# Side-chain changes in an antibody Fv against the BAZ1A bromodomain

The target was the bromodomain of human BAZ1A: GGVHELSAFEQLVVELVRHDDSWPFLKLVSKIQVPDYYDIIKKPIALNIIREKVNKCEYKLASEFIDDIELMFSNCFEYNPRNTSEAKAGTRLQAFFHIQAQKL

The starting Fv, numbered sequentially along each chain, was: VH: QVQLQESGPGLVKPSQTLSLTCTVSGMSIDYGYTWHWIRQHPGKGLEWIGSIYYSGRTEYNPSLKSLVTISADTSKNQFSLKLSSVTAADTAVYYCARGPYNTDNYYMDVWGQGTTVTVSS VL: DIQMTQSPSSVSASVGDRVTITCKASQSISSHVAWYQQKPGKAPEPLIYSASQLYSGVPSRFSGSGSGTDFTLTISSLQPEDFATYYCQQANSFPLTFGQGTKLEIK

In silico complex, binder last:
Amino acid sequence: GGVHELSAFEQLVVELVRHDDSWPFLKLVSKIQVPDYYDIIKKPIALNIIREKVNKCEYKLASEFIDDIELMFSNCFEYNPRNTSEAKAGTRLQAFFHIQAQKL
Amino acid sequence: QVQLQESGPGLVKPSQTLSLTCTVSGMSIDYGYTWHWIRQHPGKGLEWIGSIYYSGRTEYNPSLKSLVTISADTSKNQFSLKLSSVTAADTAVYYCARGPYNTDNYYMDVWGQGTTVTVSS
Amino acid sequence: DIQMTQSPSSVSASVGDRVTITCKASQSISSHVAWYQQKPGKAPEPLIYSASQLYSGVPSRFSGSGSGTDFTLTISSLQPEDFATYYCQQANSFPLTFGQGTKLEIK
Repeated sequence: GGVHELSAFEQLVVELVRHDDSWPFLKLVSKIQVPDYYDIIKKPIALNIIREKVNKCEYKLASEFIDDIELMFSNCFEYNPRNTSEAKAGTRLQAFFHIQAQKL
Repeated sequence: QVQLQESGPGLVKPSQTLSLTCTVSGMSIDYGYTWHWIRQHPGKGLEWIGSIYYSGRTEYNPSLKSLVTISADTSKNQFSLKLSSVTAADTAVYYCARGPYNTDNYYMDVWGQGTTVTVSS
Repeated sequence: DIQMTQSPSSVSASVGDRVTITCKASQSISSHVAWYQQKPGKAPEPLIYSASQLYSGVPSRFSGSGSGTDFTLTISSLQPEDFATYYCQQANSFPLTFGQGTKLEIK
């Protein structure tokens, strides 16, 4: 990861945040509102955390960044039944991500 | 770079349990991927055996469901296959593989090199 | 279970030829097909996912197309290193299933 890669990670995260289907992924799921979430999901992550990791230069390889974003989607699919609004949003945003990730 | 390596005995006697392990390097198996076992019979094509999700949830080929167990050991970064009551029909090259977790698109983007298992008296 | 039927079973071709391999699913699988190349004594290697998306490092002479039930893998100009067996895989639903393979041989 050089400065060019970090700028590309930031640009991709901004595109994800701006996407209409980003709403389930902006912040971590509330334990108060969804008490069983953290019994099922052991490695929680969200776009605000990924963006902070980019800003702190915590990603050394593009694969590490990609893995965190894939984890975010996988958590959504693992917790939410496939017919829910959250899972459908995740499916569409993941497809968008795969297109954008080809530019890395 | 992510790499997968199968290990286990190459010769198993009929009626015994076949036990294989896939060691993953270059990433943690408890990230957001799905981990697969696939086999290839002599002179034949590929057969999916089953999968384990990063969360520990499993999916098995219905033709093998009562005979197969897939498990993971995150402390060793390994996932394993056990196939009970083997016969000569279980002779194959066994592969482990990784794929992304999608709701409806289960392709396999990293494969191990394969390990040959022969079931013979 | 979704059956994947590949054709042809084998093809003999020369360097520089255009080769097309087809795969038919027994029911609609959207664009959820992957293609793999397997050389003798080696593991399958990914070529294409989502019917038409090339993996990084796969030469541009490889392409895929199709949706629904009918899918194709095309090699636009065959190279010596392309001699292998090719498999399609439906990735849409469990149990995951593969085509029976297409063996590509040098003429």

All structures and effects on binding described here were computational predictions, not measurements.

## 1. Heavy p.Met27Trp

The variant bearing heavy p.Met27Trp was predicted to bind far worse than its parent, the starting sequence. In CDR-H1, Met27 had only grazed target Asp67. With tryptophan, the antibody could not be placed reliably on the target, perhaps because the rigid indole needed more room than the flexible methionine. The change was dropped.

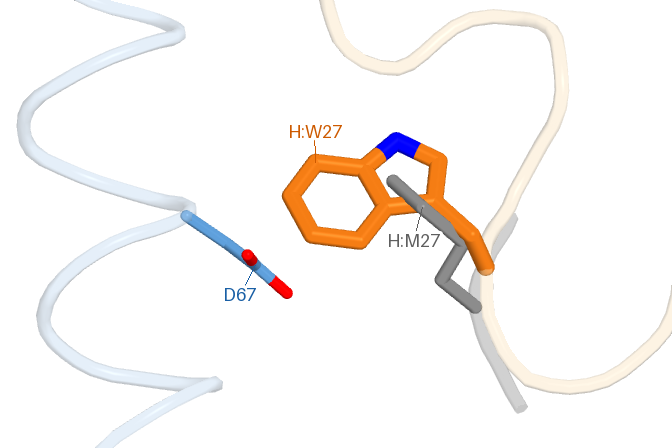
Heavy p.Met27Trp near target Asp67, with the old side chain in gray, the new one in orange and target residues in blue. The close-ups each come from a single predicted structure, whose polar contacts are dashed; the text follows the consensus of the predictions, so the two can differ.

## 2. Light p.Tyr49Asn

The light p.Tyr49Asn change severely hurt predicted binding. This framework tyrosine had made only marginal contact with target Gln102, yet the variant had no dependable binding pose. So faint a contact did not explain the loss, though the ring may have supported neighboring loops. Tyr49 stayed.

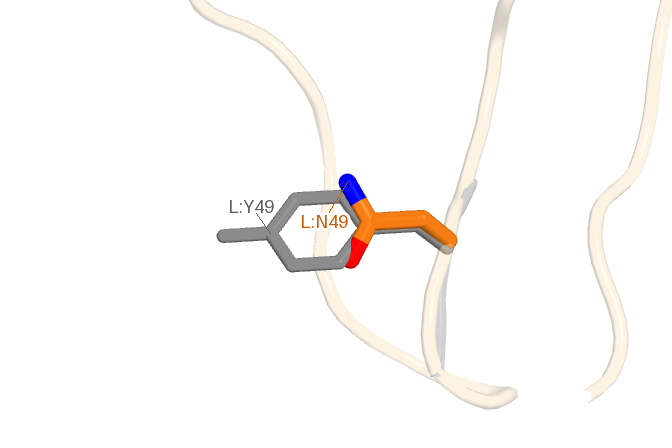
Light p.Tyr49Asn, with the old binder overlaid on the new pose and no target residue close enough to draw.

## 3. Heavy p.Tyr33Trp

Under heavy p.Tyr33Trp, computed affinity fell sharply. Tyr33 in CDR-H1 had hydrogen-bonded to target Asp67 and rested against both Asp67 and Glu70 on a target helix. Tryptophan, which is wider and lacks the hydroxyl, gave no convincing complex. The site probably depended on tyrosine's shape and polar tip, and Tyr33 was retained.

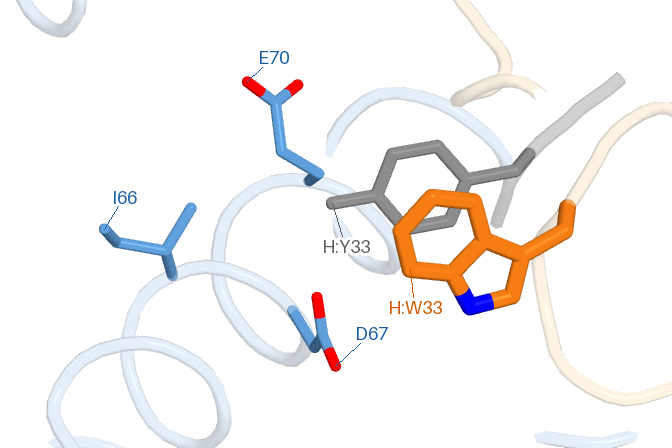
Heavy p.Tyr33Trp beside target Ile66, Asp67 and Glu70.

## 4. Heavy p.Met27His

The predicted effect of heavy p.Met27His was to strengthen binding. Where methionine had brushed target Asp67, histidine packed against it and formed a hydrogen bond. Elsewhere, the backbone of heavy Thr103 gained a hydrogen bond to target Arg82, while heavy Asn102 lost one to target Gln94.

Tryptophan can also donate a hydrogen bond, so histidine's compactness probably mattered alongside its polarity. This variant became the parent sequence.

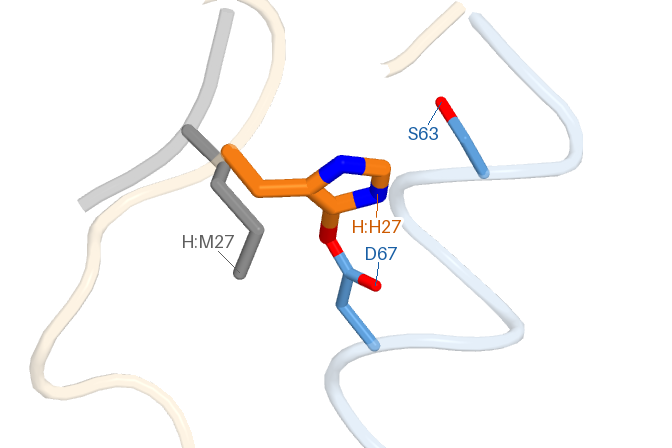
Heavy p.Met27His with target Ser63 and Asp67.

## 5. Heavy p.Asn102Tyr

Heavy p.Asn102Tyr yielded a binder expected to grip the target about as firmly as the parent sequence. Asn102 in CDR-H3 had skimmed target Phe77, Gln94 and His98. Tyrosine lay against the latter two and hydrogen-bonded to His98, but heavy Tyr31 lost its packing with target Asp67 and Asp68. Gains in one loop may have been offset in another, and the change was not kept.

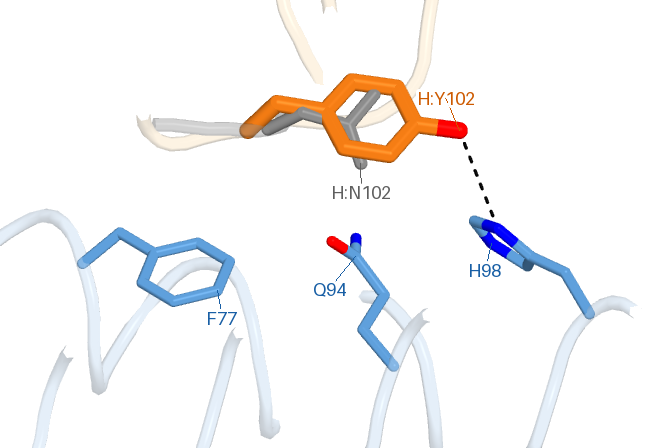
Heavy p.Asn102Tyr among target Phe77, Gln94 and His98.

## 6. Heavy p.Tyr101Arg

The variant bearing heavy p.Tyr101Arg was modelled as sticking less well than the parent sequence. Tyr101 in CDR-H3 had nestled against target Ser74, Phe77 and Glu78, hydrogen-bonding to Glu78 and, through its backbone, to target Gln94.

Arginine instead formed a salt bridge with target Asp67 and leaned on Glu70. The pose shifted, and heavy Tyr33 lost its hold on Asp67. A new charge pair apparently could not replace a well-seated aromatic ring, so Tyr101 remained.

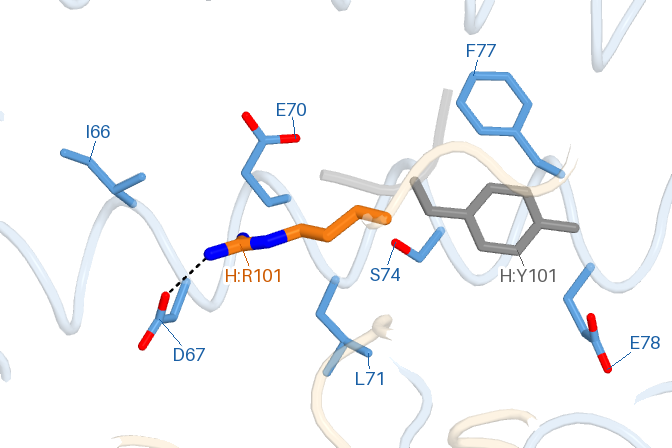
Heavy p.Tyr101Arg with target Ile66, Asp67, Glu70, Leu71, Ser74, Phe77 and Glu78.

## 7. Heavy p.Asn102Thr

The heavy p.Asn102Thr change helped predicted binding. Threonine only grazed target Phe77 and Gln94, so its own contacts did not explain the gain. Nearby, heavy Tyr101 added a hydrogen bond to the backbone of target Glu78, and heavy Tyr107 settled against target His98. Target Gln102 traded hydrogen bonds with light Tyr49 and Leu54 for one with the light Ser56 backbone, and heavy Tyr31 lost packing against target Asp67.

Threonine's branched side chain may have favored a better shape for CDR-H3. It joined heavy His27 in the parent sequence.

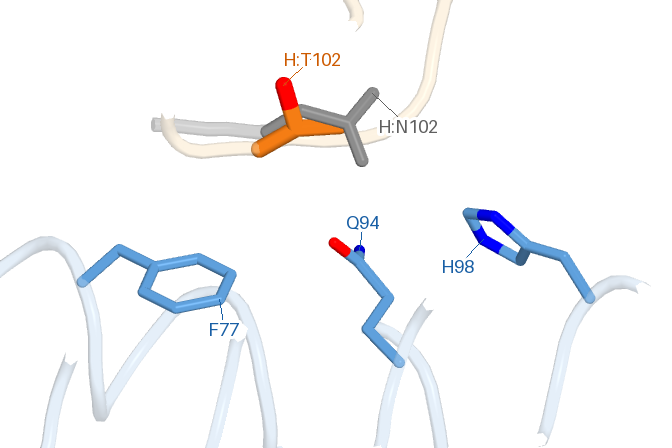
Heavy p.Asn102Thr near target Phe77, Gln94 and His98.

## 8. Heavy p.Asp30Trp

Under heavy p.Asp30Trp, predicted affinity dropped steeply. Asp30 in CDR-H1 had formed a salt bridge with Lys43 in a target loop, and no reliable pose emerged with tryptophan. Lost charge, added bulk or both could have been responsible. The aspartate was kept.

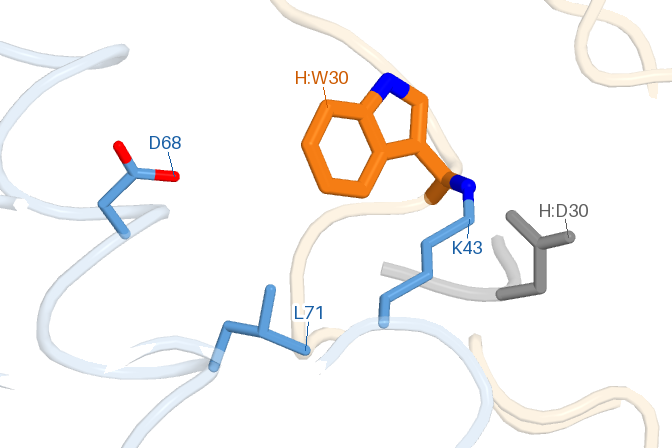
Heavy p.Asp30Trp with target Lys43, Asp68 and Leu71.

## 9. Heavy p.Arg57Met

The computed effect of heavy p.Arg57Met was to weaken binding greatly. Arg57 in CDR-H2 had lain against target Glu78 and formed a salt bridge with it, whereas the variant's placement was uncertain. Methionine offers a long, flexible side chain without the charge, which suggested that the charge pairing mattered. Arg57 stayed.

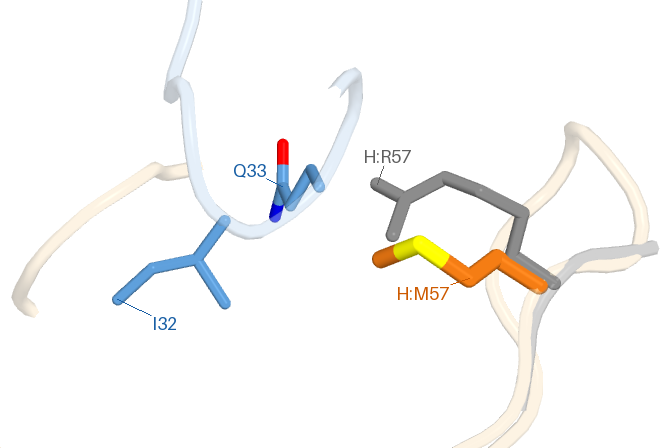
Heavy p.Arg57Met with target Ile32 and Gln33, the old binder overlaid on the new pose.

## 10. Light p.Gln53Phe

Light p.Gln53Phe gave a binder predicted to hold on about as firmly as the parent sequence. Gln53 in CDR-L2 had rested on target Ile99, and phenylalanine reached Gln102 as well. Gains elsewhere included a salt bridge between heavy Arg98 and target Asp67. However, hydrogen bonds were lost between heavy Tyr101 and the target Glu78 backbone, and between light Ser56 and target Gln102. The exchange seemed to balance out, and the change was set aside.

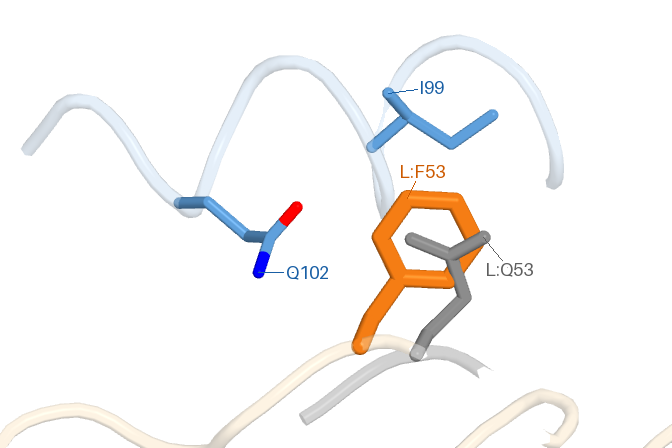
Light p.Gln53Phe beside target Ile99 and Gln102.

## 11. Light p.Gln53Trp

The variant bearing light p.Gln53Trp was expected to bind worse than the parent sequence. Despite its size, tryptophan packed only against target Ile99, as glutamine had. A few contacts appeared elsewhere, but heavy Tyr31 lost its packing with target Lys43 and Leu71 and its hydrogen bond to Asp68. The larger ring may have nudged the whole interface, and it was not carried forward.

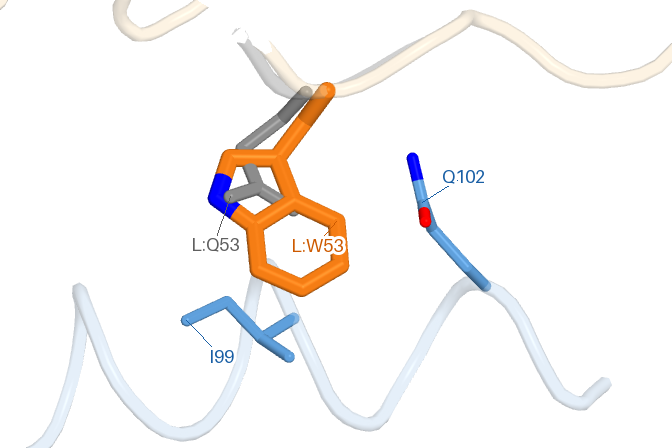
Light p.Gln53Trp beside target Ile99 and Gln102.

## 12. Light p.Gln53Tyr

The light p.Gln53Tyr change slightly helped predicted binding. Like phenylalanine, tyrosine covered both Ile99 and Gln102 on the target helix. The backbone hydrogen bond to Gln102 moved from light Ser56 to light Leu54.

A single ring with a polar tip may have suited this partly hydrophobic, partly polar patch, although no hydroxyl contact explained the edge over phenylalanine. Tyr53 entered the parent sequence.

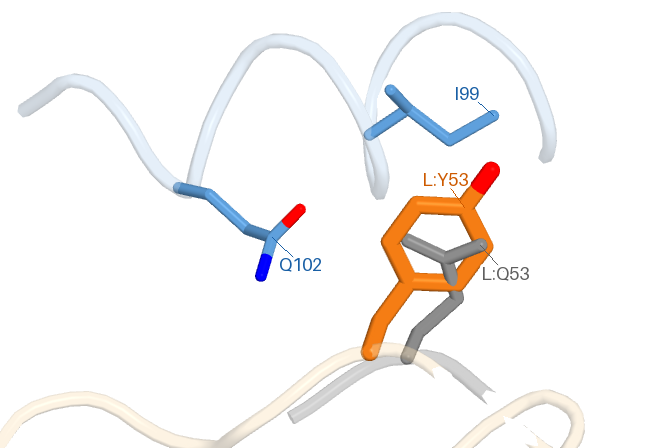
Light p.Gln53Tyr beside target Ile99 and Gln102.

## 13. Heavy p.Thr103Gln

Under heavy p.Thr103Gln, modelled affinity held roughly steady. Thr103 in CDR-H3 had packed against target Phe77 and hydrogen-bonded to Thr91. Glutamine kept the Phe77 contact but exchanged Thr91 for packing and hydrogen bonds with Arg82 in a target loop. The cost of ordering two flexible side chains may have cancelled any benefit. Threonine was retained.

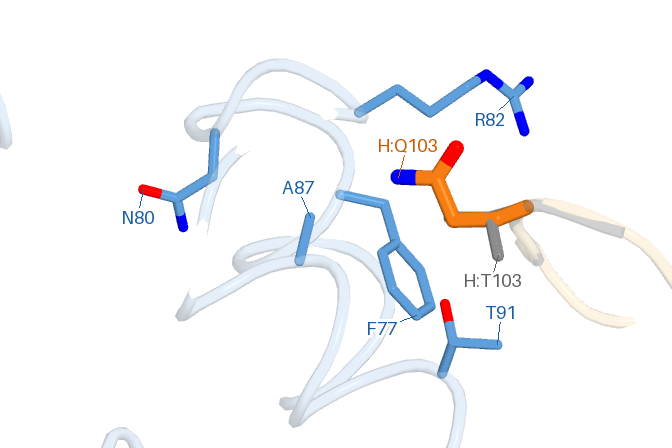
Heavy p.Thr103Gln with target Phe77, Asn80, Arg82, Ala87 and Thr91.

## 14. Heavy p.Tyr107Thr

The predicted effect of heavy p.Tyr107Thr was to weaken binding. Tyr107 in CDR-H3 had packed against and hydrogen-bonded to target His98. Threonine, probably too short to reach, made no consistent target contact. Heavy Tyr31 also lost contacts with target Lys43, Asp68 and Leu71, and new ones at target Ser74 and Arg82 apparently did not compensate. Tyr107 stayed.

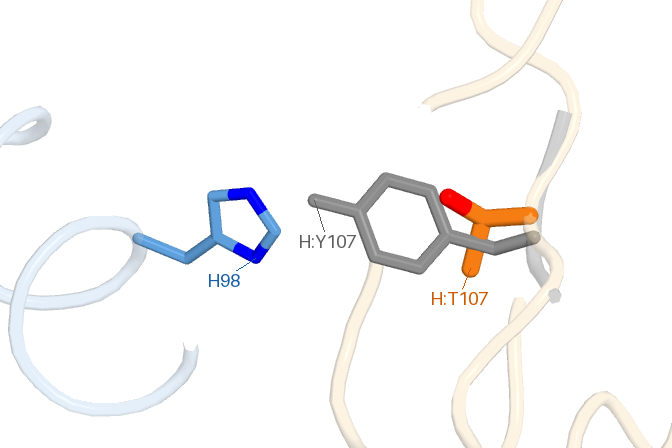
Heavy p.Tyr107Thr with target His98.

## The resulting design and what the predictions favored

The best design combined heavy p.Met27His, heavy p.Asn102Thr and light p.Gln53Tyr. It had a confidently modelled interface and was predicted to bind far better than the start.

Its sequence was: VH: QVQLQESGPGLVKPSQTLSLTCTVSGHSIDYGYTWHWIRQHPGKGLEWIGSIYYSGRTEYNPSLKSLVTISADTSKNQFSLKLSSVTAADTAVYYCARGPYTTDNYYMDVWGQGTTVTVSS VL: DIQMTQSPSSVSASVGDRVTITCKASQSISSHVAWYQQKPGKAPEPLIYSASYLYSGVPSRFSGSGSGTDFTLTISSLQPEDFATYYCQQANSFPLTFGQGTKLEIK

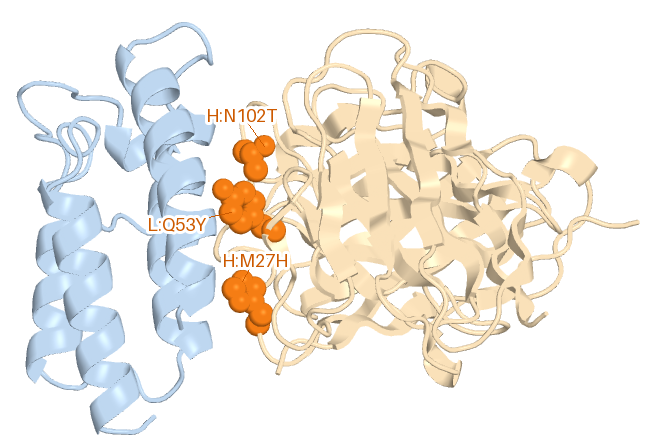
The final complex, with the target in pale blue, the binder in pale orange and side chains differing from the start as orange spheres.

The predictions favored tyrosines along the target helix running from Asp67 to Glu78, where heavy Tyr31, Tyr33, Tyr54 and Tyr101 combined ring packing with hydrogen bonds. Compact polar residues complemented them, with heavy His27 at target Asp67 and heavy Ser55 at target Glu78. Salt bridges flanked this core, joining heavy Asp30 to target Lys43 and heavy Arg57 to target Glu78.

Around target His98, Ile99 and Gln102, the predictions again favored tyrosines, at heavy 107, light 49 and, by a small margin, light 53. Threonine did best at heavy 102 despite little direct contact, and sufficed at heavy 103.

The predictions argued against removing either salt bridge, replacing the interface tyrosines tested, or introducing tryptophan at heavy 27, 30 or 33 or at light 53. Extra contacts at a changed residue did not by themselves ensure better predicted binding, so each had to be weighed against what the rest of the interface gave up.